User: The target is Cupin type-2 domain-containing protein: MHTARVGTGTRRRAPVPNGPTAEVLVPAGAFEQVAVLHVELPPGAALPEHDHGASQIALIPVAGTVELGHDGKSRTLSAGSVAHIATGERVTLANPGTEPASLMVVASPPEFAGRLESWPEA

The starting antibody Fv is: VH: EVQLQQSGAELVRPGASVKLSCTASGFTITDFSIHWVKQRPEQGLEWIGRIIPRVGLTRYAPKFQDKATITADTSSNTAYLQLSSLTSEDTAVYYCTRDDGFPFNALGYWGQGTTLTVSS VL: DIQMTQTTSSLSASLGDRVTISCRASQDISLTLNWYQQKPDGTVKLLIYYTSNLYSGVPSRFSGSGSGTDYSLTISNLEQEDIATYFCQQDKKFPFTFGGGTKVEIK

Computed backbone of the complex, before any changes:
């Protein structure tokens, strides 16, 4: 069993202007099927259209709202919602609001989480 | 050390098919996306398409949709590019690449290239 | 498809020069622009991703800038090893597309 708390690990910022930050809560490992990250989107933050390599994603809002775009359409998500992003699906993610948004992100397979290690510390 | 080792030069006749290979070392291809890029002599680079080997999911540029087939063999850590109905327009160097960048699709590692010559 | 244009196909410069290579997209690509170096032997390397981020191991004399449809790569102090062809590429949407390349030579 593994437990983790937001704020105890290294927080890194996506290399885009006003980028989201992430902290790995459940890291990738040889015996694990999933990784879990905490992601915070400052007001006005956005990621360009992207996929997640070989991983599927469960995107779970915890606080605030985000806009998730797919195929030219977008949805607003908030606490109580979940989005599943299949392998190879390209999405945009943004916080167009005035308050920070907080998400838990589950990736499977977990190797996706290791790619964030190249991001600068926040 | 991450490397993509490509198969050797090919000389083939018009109308034939060819299958080019790209073997990865230093990483497992099921953890990444593999792309193929074409370069004709004295010309720019053209993106052919990509595969996500874990699930066999492909995407092609429209002009290669009926020309190229991208596959992978996860047990040999190898991706393949098959080209059909070859013409002189297919004479080029072909590169395999690894997509390295979340949240970007930058092509961080490149194979050495395979020269294909289509000649009658 | 998004067309990428590098209007300068070749240029010559002296060692130590500041060299700027331009790239234009046919529509807004929102900073999703990468730069690659192809050496004369055919070796290709990623230099810059997302307009201005230096890829690991790339010398700091390389920098990228731009927005919207207009982007550039700058070599602040040209060295002998920088003789190469430089390609821009957009990754905003499929199909990914490259510029025609700009060949840099030492005069």
């Amino acid at each position: 069993m593994h437990t983790a708390r937001v704020g105890t690990g290294t927080r890194r910022r996506a290399p885009v202007p006003n980028g989201p930050t992430a902290e790995v809560l459940v890291p990738a490992g040889a015996f694990e099927q999933v990784a879990v990250l905490h992601v915070e989107l400052p007001p006005g933050a956005a990621l360009p259209e992207h996929d997640h390599g070989a991983s599927q994603i469960a995107l779970i809002p915890v606080a605030g709202t985000v806009e998730l775009g797919h195929d030219g359409k977008s949805r607003t998500l908030s606490a109580g919602s979940v989005a599943h992003i299949a392998t190879g699906e390209r999405v945009t993610l943004a916080n167009p609001g005035t308050e920070p948004a907080s998400l838990m992100v589950v990736a499977s397979p977990p190797e996706f989480a290791g790619r964030l290690e190249s991001w600068p510390e926040a | 050390e991450v490397q993509l080792q490509q198969s050797g030069a090919e000389l083939v006749r018009p109308g034939a098919s060819v299958k080019l290979s790209c073997t990865a070392s230093g990483f497992t291809i099921t953890d990444f996306s593999i792309h193929w890029v074409k370069q004709r002599p004295e010309q720019g680079l053209e993106w052919i398409g990509r595969i996500i080997p874990r699930v066999g999911l492909t995407r092609y540029a429209p002009k290669f949709q009926d020309k190229a087939t991208i596959t992978a063999d996860t047990s040999s850590n190898t991706a393949y590019l098959q080209l059909s109905s070859l013409t002189s327009e297919d004479t080029a160097v072909y590169y395999c690449t690894r997509d390295d960048g979340f949240p970007f699709n930058a092509l961080g590692y490149w194979g050495q290239g395979t020269t294909l010559t289509v000649s009658s | 498809d998004i067309q990428m244009t590098q209007t300068t196909s070749s240029l010559s410069a002296s060692l130590g020069d500041r060299v700027t290579i331009s790239c234009r997209a046919s529509q807004d690509i929102s900073l999703t622009l990468n730069w690659y170096q192809q050496k004369p032997d055919g070796t290709v390397k990623l230099l810059i991703y997302y307009t201005s981020n230096l890829y690991s191991g790339v010398p700091s004399r390389f920098s990228g800038s731009g927005s919207g449809t207009d982007y550039s790569l700058t070599i602040s102090n040209l060295e002998q090893e920088d003789i190469a062809t430089y390609f821009c590429q957009q990754d905003k949407k499929f199909p990914f597309t490259f510029g025609g390349g700009t060949k840099v030579e030492i005069k």

Model: All structures and binding effects here are predicted by computation, not measured.

User: Number each chain sequentially, with H: for heavy, L: for light and no prefix for the target. What does H:G101E do, at a CDR-H3 glycine with no steady target contact?

Model: Predicted affinity increases, and this becomes the working design. The glutamate rests against S118, while H:D99 gains a salt bridge to R115 and H:D100 a backbone hydrogen bond to it. A few contacts elsewhere fade, but the added side chain may help seat the loop.

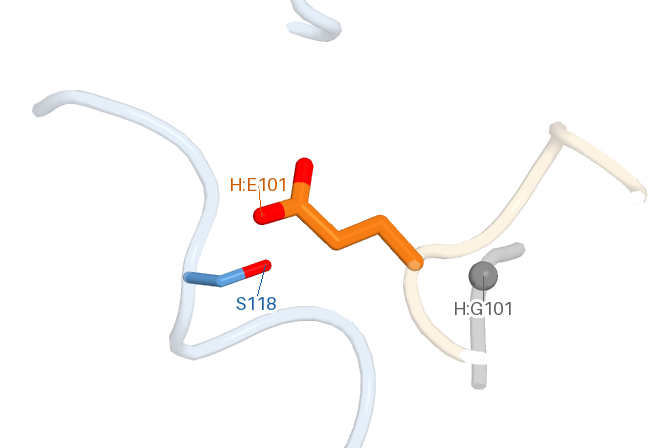
H:G101E beside S118, with the old side chain gray, the new one orange and the target blue. Throughout, dashed lines are the polar contacts of just the one model drawn; a bond that most other predictions lack is treated as absent in the text.

User: What about H:T30I, H:R50L, H:R54H and H:P103I together? H:T30 grazes A54, H:R50 grazes D51 and G88, H:R54 meets A54 and P109, and H:P103 nestles against L47, P48, H50 and W119.

Model: This candidate shows a large predicted loss. No reliable binding arrangement emerges, so neither contacts nor blame can be assigned.

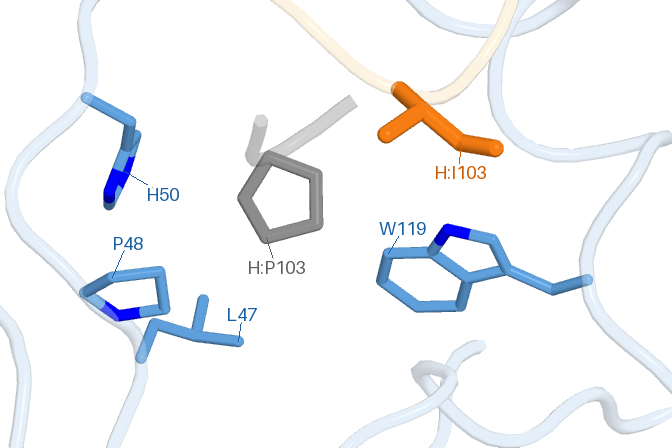
H:P103I, overlaid on the earlier design's pose, with L47, P48, H50 and W119.

User: And H:R54K, H:D100L, L:K92D and L:K93H? H:R54 touches A54 and P109, H:D100 and L:K92 make backbone hydrogen bonds with R115 and R90 respectively, and L:K93 skims R90.

Model: Predicted affinity decreases sharply. H:K54 forms a salt bridge with E111, but H:L100 loses the R115 bond and L:D92 puts negative charge near E49. Either could contribute.

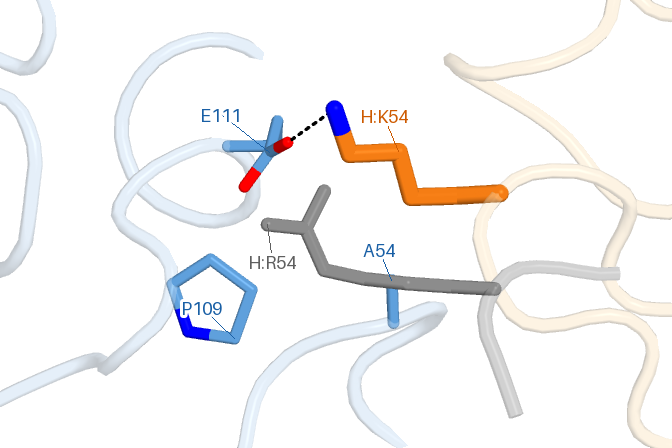
H:R54K with A54, P109 and E111.

User: How does H:F102L fare? This CDR-H3 ring sits among H50, H52, F112, L116 and W119, with a backbone hydrogen bond to W119.

Model: The predicted loss is large. Leucine reaches only F112 and R115, and the W119 bond disappears. Although hydrophobic, it probably lacks the broad, flat face that this largely aromatic pocket suits.

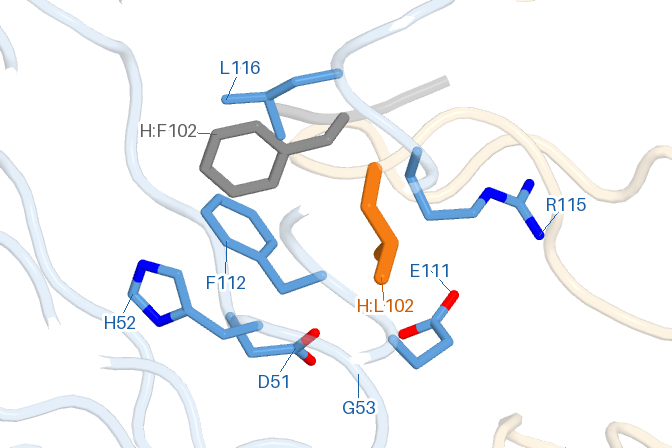
H:F102L with H52, F112, R115, L116 and nearby target residues.

User: Take H:R50P, H:D99Y, H:D100G and L:F94V. H:R50 lightly touches D51 and G88, both aspartates engage R115, and L:F94 lies against R90.

Model: Predicted affinity falls steeply, and the complex cannot be modelled with confidence. Removing both aspartates beside R115 might matter, but this candidate isolates no cause.

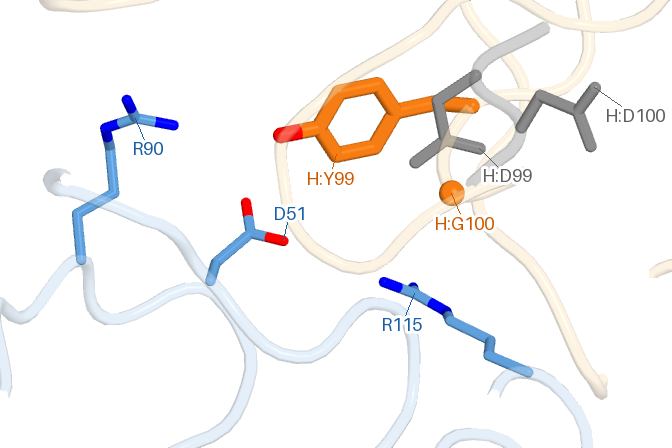
H:D99Y and H:D100G with D51, R90 and R115.

User: What of H:D100Y, H:P103L, L:T32P and L:Y49V? H:D100 bonds to R115, H:P103 meets L47, P48, H50 and W119, L:T32 brushes P48, and framework residue L:Y49 has no lasting contact.

Model: They bring a large predicted loss. H:Y100 gives up the R115 bond, H:L103 loses P48, and H:F102 loses its hydrogen bond to W119. Replacing the rigid proline may unsettle CDR-H3, though the other mutations could share responsibility.

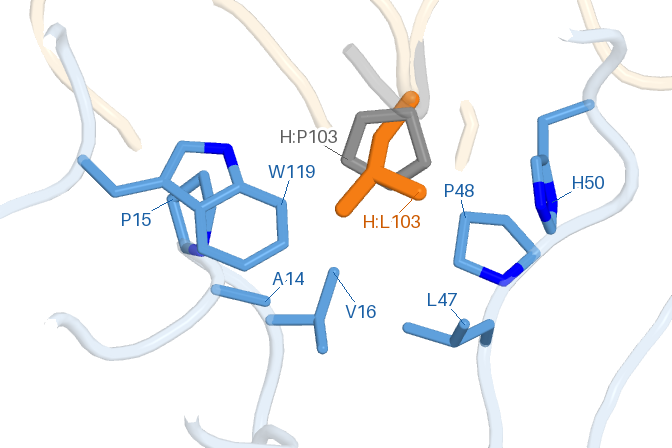
H:P103L with L47, P48, H50, W119 and nearby target residues.

User: Suppose we combine H:R50E, H:R54G, H:L57T and L:D91W. In CDR-H2, H:R50 grazes D51 and G88, H:R54 meets A54 and P109, and H:L57 skims T87 and G88. L:D91 has a backbone hydrogen bond with R90.

Model: Predicted affinity decreases. None of the new CDR-H2 residues holds the target, and L:W91 trades the R90 bond for contact with P48. That contact apparently cannot offset the losses.

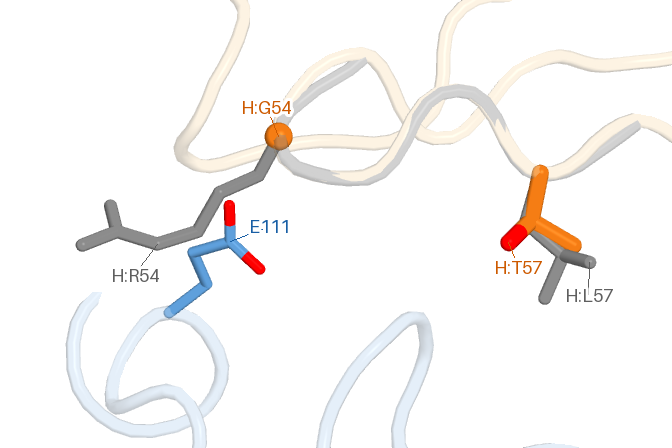
H:R54G and H:L57T near E111, with the old binder overlaid on the new pose.

User: What happens with H:N105S, where the CDR-H3 asparagine hydrogen-bonds to R90?

Model: There is a predicted gain, so it joins H:G101E in the working design. Serine keeps the R90 bond, and H:L57 settles against T87. A smaller polar side chain may make the same bond with less crowding.

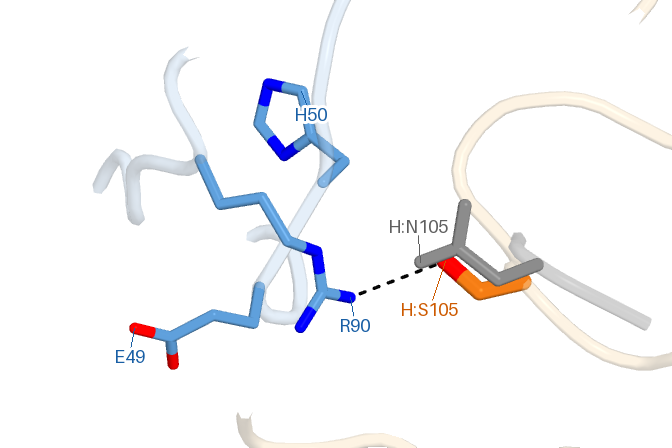
H:N105S with E49, H50 and R90.

User: And L:T32N, at a CDR-L1 threonine that just brushes P48?

Model: Predicted affinity goes down. Asparagine only skims P48 and E49, while H:D100 loses its R115 bond. The faint local contacts do not explain the result.

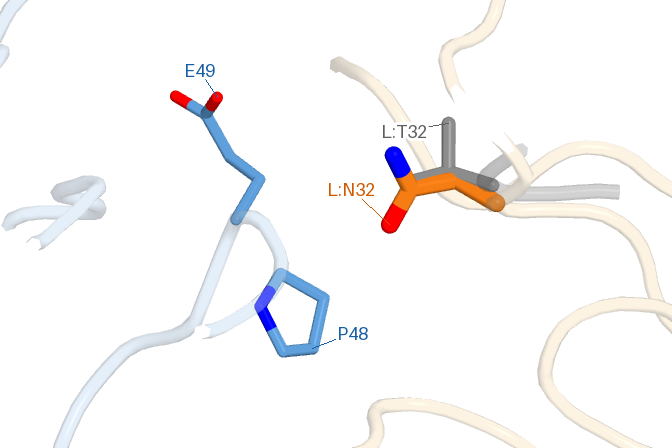
L:T32N with P48 and E49.

User: How about L:F94L, where the CDR-L3 ring lies against R90?

Model: The result is a predicted loss. Leucine still touches R90, and H:L57 slips off T87. An aromatic face probably suits arginine's flat, charged group better than a branched aliphatic chain does.

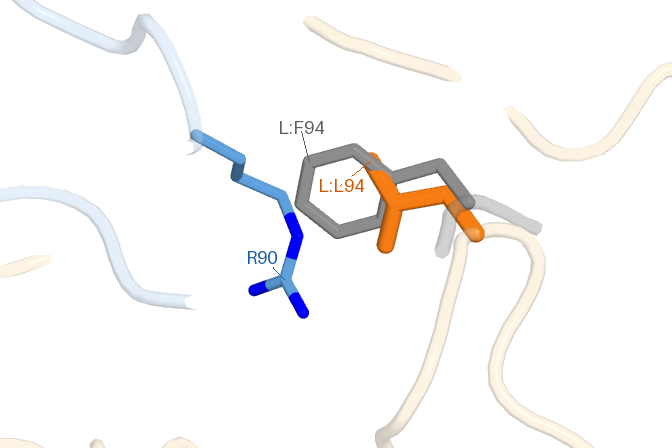
L:F94L beside R90.

User: Consider H:R54Y, H:D100L, H:S105N and L:K92D. H:R54 touches A54 and P109 and now pairs with E111, H:D100 bonds to R115, H:S105 and L:K92 bond to R90, and L:K92 also pairs with E49.

Model: Predicted affinity decreases. H:Y54 keeps its neighbours but not the salt bridge, H:L100 leaves R115, and L:D92 faces E49 with like charge. Both R90 bonds survive. The charge reversal and the undoing of H:N105S are plausible contributors.

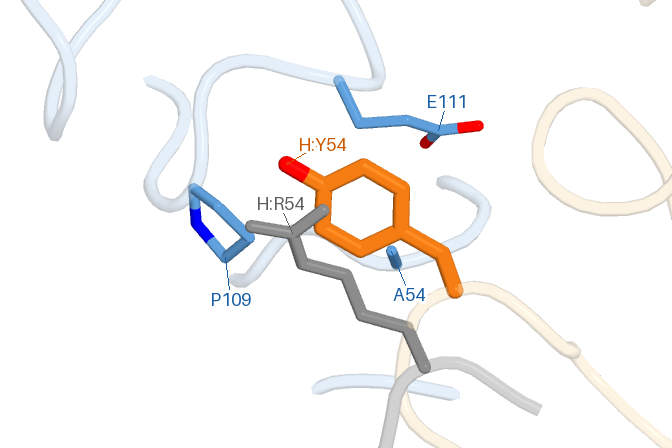
H:R54Y with A54, P109 and E111.

User: What does H:D99Y do alone, replacing the aspartate that forms a salt bridge with R115?

Model: It causes a large predicted loss, leaving no dependable model of the complex. A bulky ring probably fits poorly at this end of CDR-H3. This mutation could be enough to explain the earlier combination containing it.

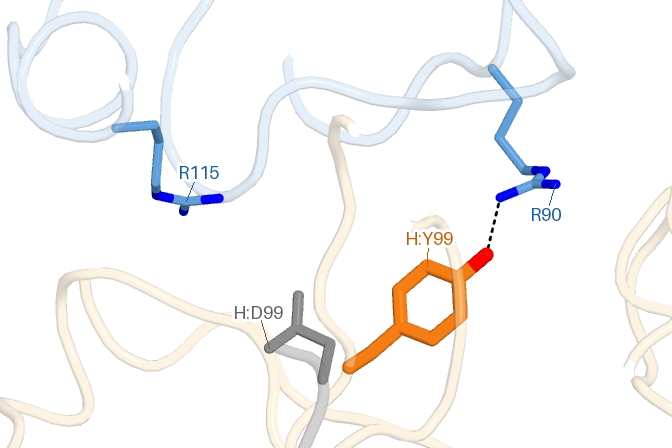
H:D99Y with R90 and R115.

User: And H:I52S, H:P103V, L:Y50I and L:K93D? H:I52 covers G53 and A54, H:P103 meets L47, P48, H50 and W119, L:Y50 covers V16 and P48, and L:K93 grazes R90.

Model: Predicted affinity drops heavily, and the binder's placement is uncertain. Disturbing several hydrophobic contacts at once may be responsible.

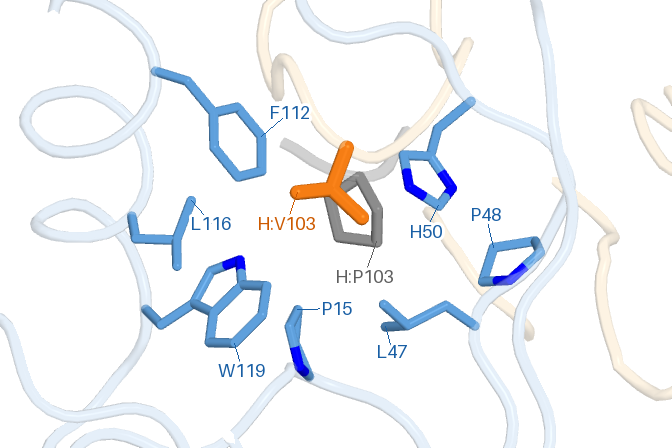
H:P103V with L47, P48, H50, W119 and nearby target residues.

User: What about H:E101I, H:S105Y, L:Y50I and L:F94Q? H:E101 now lightly touches P15, R115, S118 and W119, H:S105 and L:F94 engage R90, and L:Y50 covers V16 and P48.

Model: A large predicted loss follows. H:I101 only grazes P15, H:Y105 bonds to D51 instead of R90, L:I50 loses P48, and L:Q94 stays against R90. H:F102 loses H50 and W119, suggesting that the combination shifts it within its pocket.

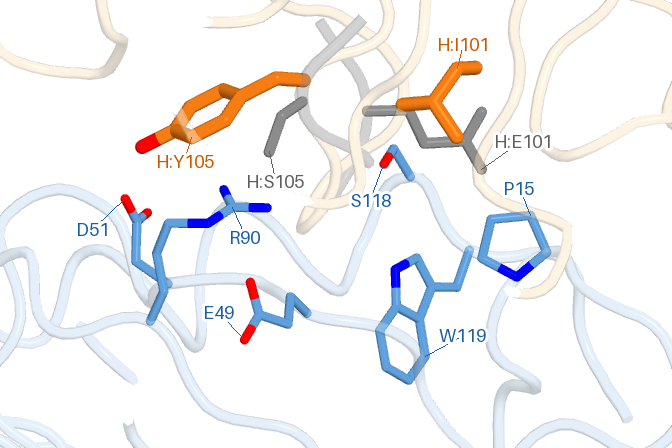
H:S105Y and H:E101I with P15, D51, R90, S118 and nearby target residues.

User: Take H:R54E, H:D99E, L:N53L and L:K93S. H:R54 touches A54 and P109 and pairs with E111, H:D99 pairs with R115, L:N53 skims P15, and L:K93 skims R90.

Model: Predicted affinity increases, and all four enter the working design. H:E101 now hydrogen-bonds to S118 and H:V55 meets A54, while the new light-chain residues make only slight contact. Yet both salt bridges vanish, as does the H:D100 bond to R115, and H:E54 sits near like-charged E111. Those bonds appear dispensable here, but the contacts do not clearly explain the gain or credit any one mutation.

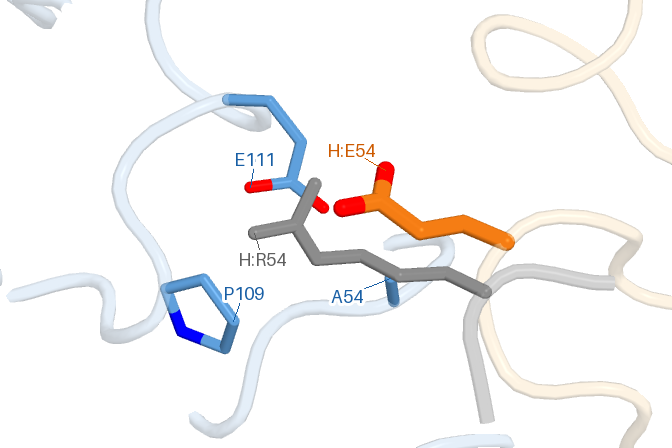
H:R54E with A54, P109 and E111.

User: How do H:E54D, H:S105G, L:Y50F and L:S93T fare? H:E54 touches A54 near E111, H:S105 bonds to R90, L:Y50 covers V16 and P48, and L:S93 brushes R90.

Model: Despite their modest look, the predicted loss is large. H:D54, L:F50 and L:T93 keep similar contacts, but H:G105 cannot make serine's bond. H:E101 also loses its S118 bond, H:F102 loses H52 and L:F96 loses R90. Glycine may loosen CDR-H3, though it is not tested alone.

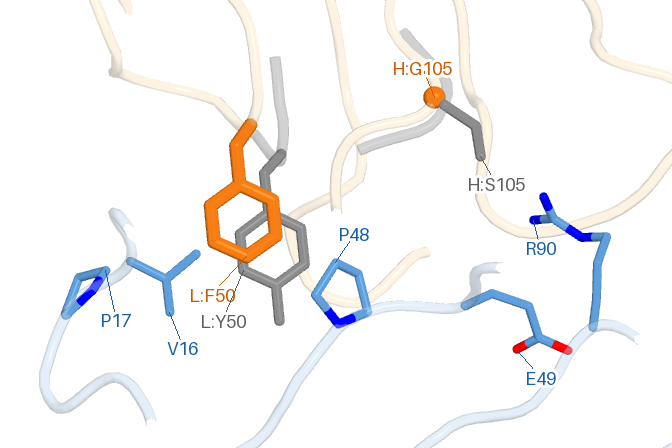
L:Y50F and H:S105G with V16, P48, R90 and nearby target residues.

User: And H:R50Y, where the arginine now forms a salt bridge with D51?

Model: Predicted affinity decreases. Tyrosine merely grazes D51 and G88, and the likely cost is the missing positive partner for D51.

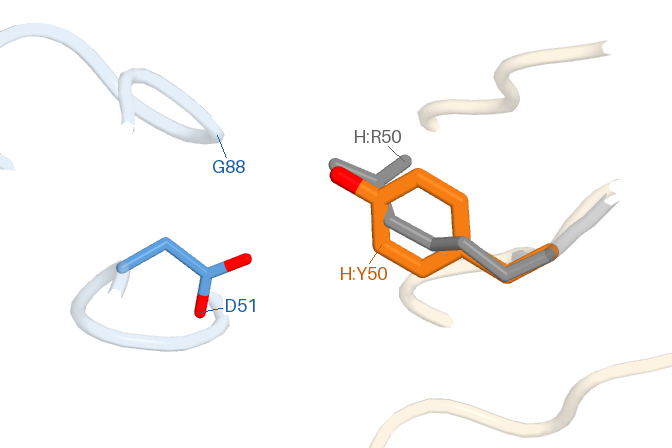
H:R50Y with D51 and G88.

User: Which design comes out best, and what does this target want?

Model: The best carries H:R54E, H:D99E, H:G101E, H:N105S, L:N53L and L:K93S, with a large predicted gain over the start and a confidently modelled interface: VH: EVQLQQSGAELVRPGASVKLSCTASGFTITDFSIHWVKQRPEQGLEWIGRIIPEVGLTRYAPKFQDKATITADTSSNTAYLQLSSLTSEDTAVYYCTREDEFPFSALGYWGQGTTLTVSS VL: DIQMTQTTSSLSASLGDRVTISCRASQDISLTLNWYQQKPDGTVKLLIYYTSLLYSGVPSRFSGSGSGTDYSLTISNLEQEDIATYFCQQDKSFPFTFGGGTKVEIK

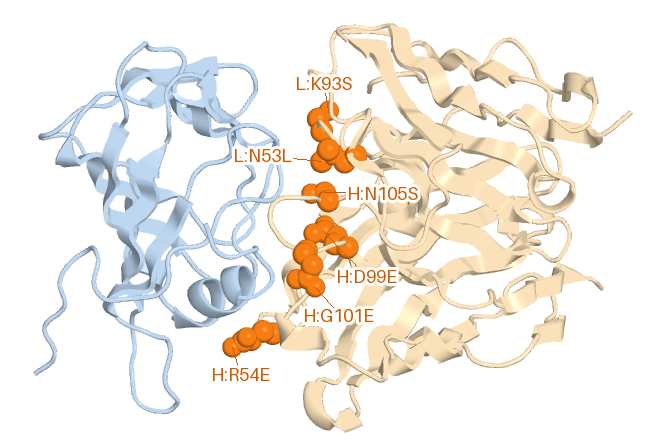
The final complex, with the target pale blue, the binder pale orange and the changed side chains as orange spheres.

The predictions favor an interface centred on CDR-H3: aromatic H:F102 among H50, H52, F112, L116 and W119, glutamate at H:101 beside S118, and a small hydrogen-bonding serine at H:105 for R90. Around these, they favor aromatic L:F94 against R90, positive H:R50 opposite D51, and threonine over asparagine at L:32.

H:P103, H:F104 and L:Y50 cover the patch around P15, V16 and P48, and L:K92 pairs with E49. Keeping them looks prudent, though H:F104 is never varied and the others change only in combinations.

The predictions disfavor leucine in place of the rings at H:102 or L:94, and tyrosine at H:99 or H:50. Less certainly, they disfavor an acid at L:92 and glycine or a bulky residue at H:105. Salt bridges need judging individually, since the best design keeps those to D51 and E49 but does without those to E111 and R115.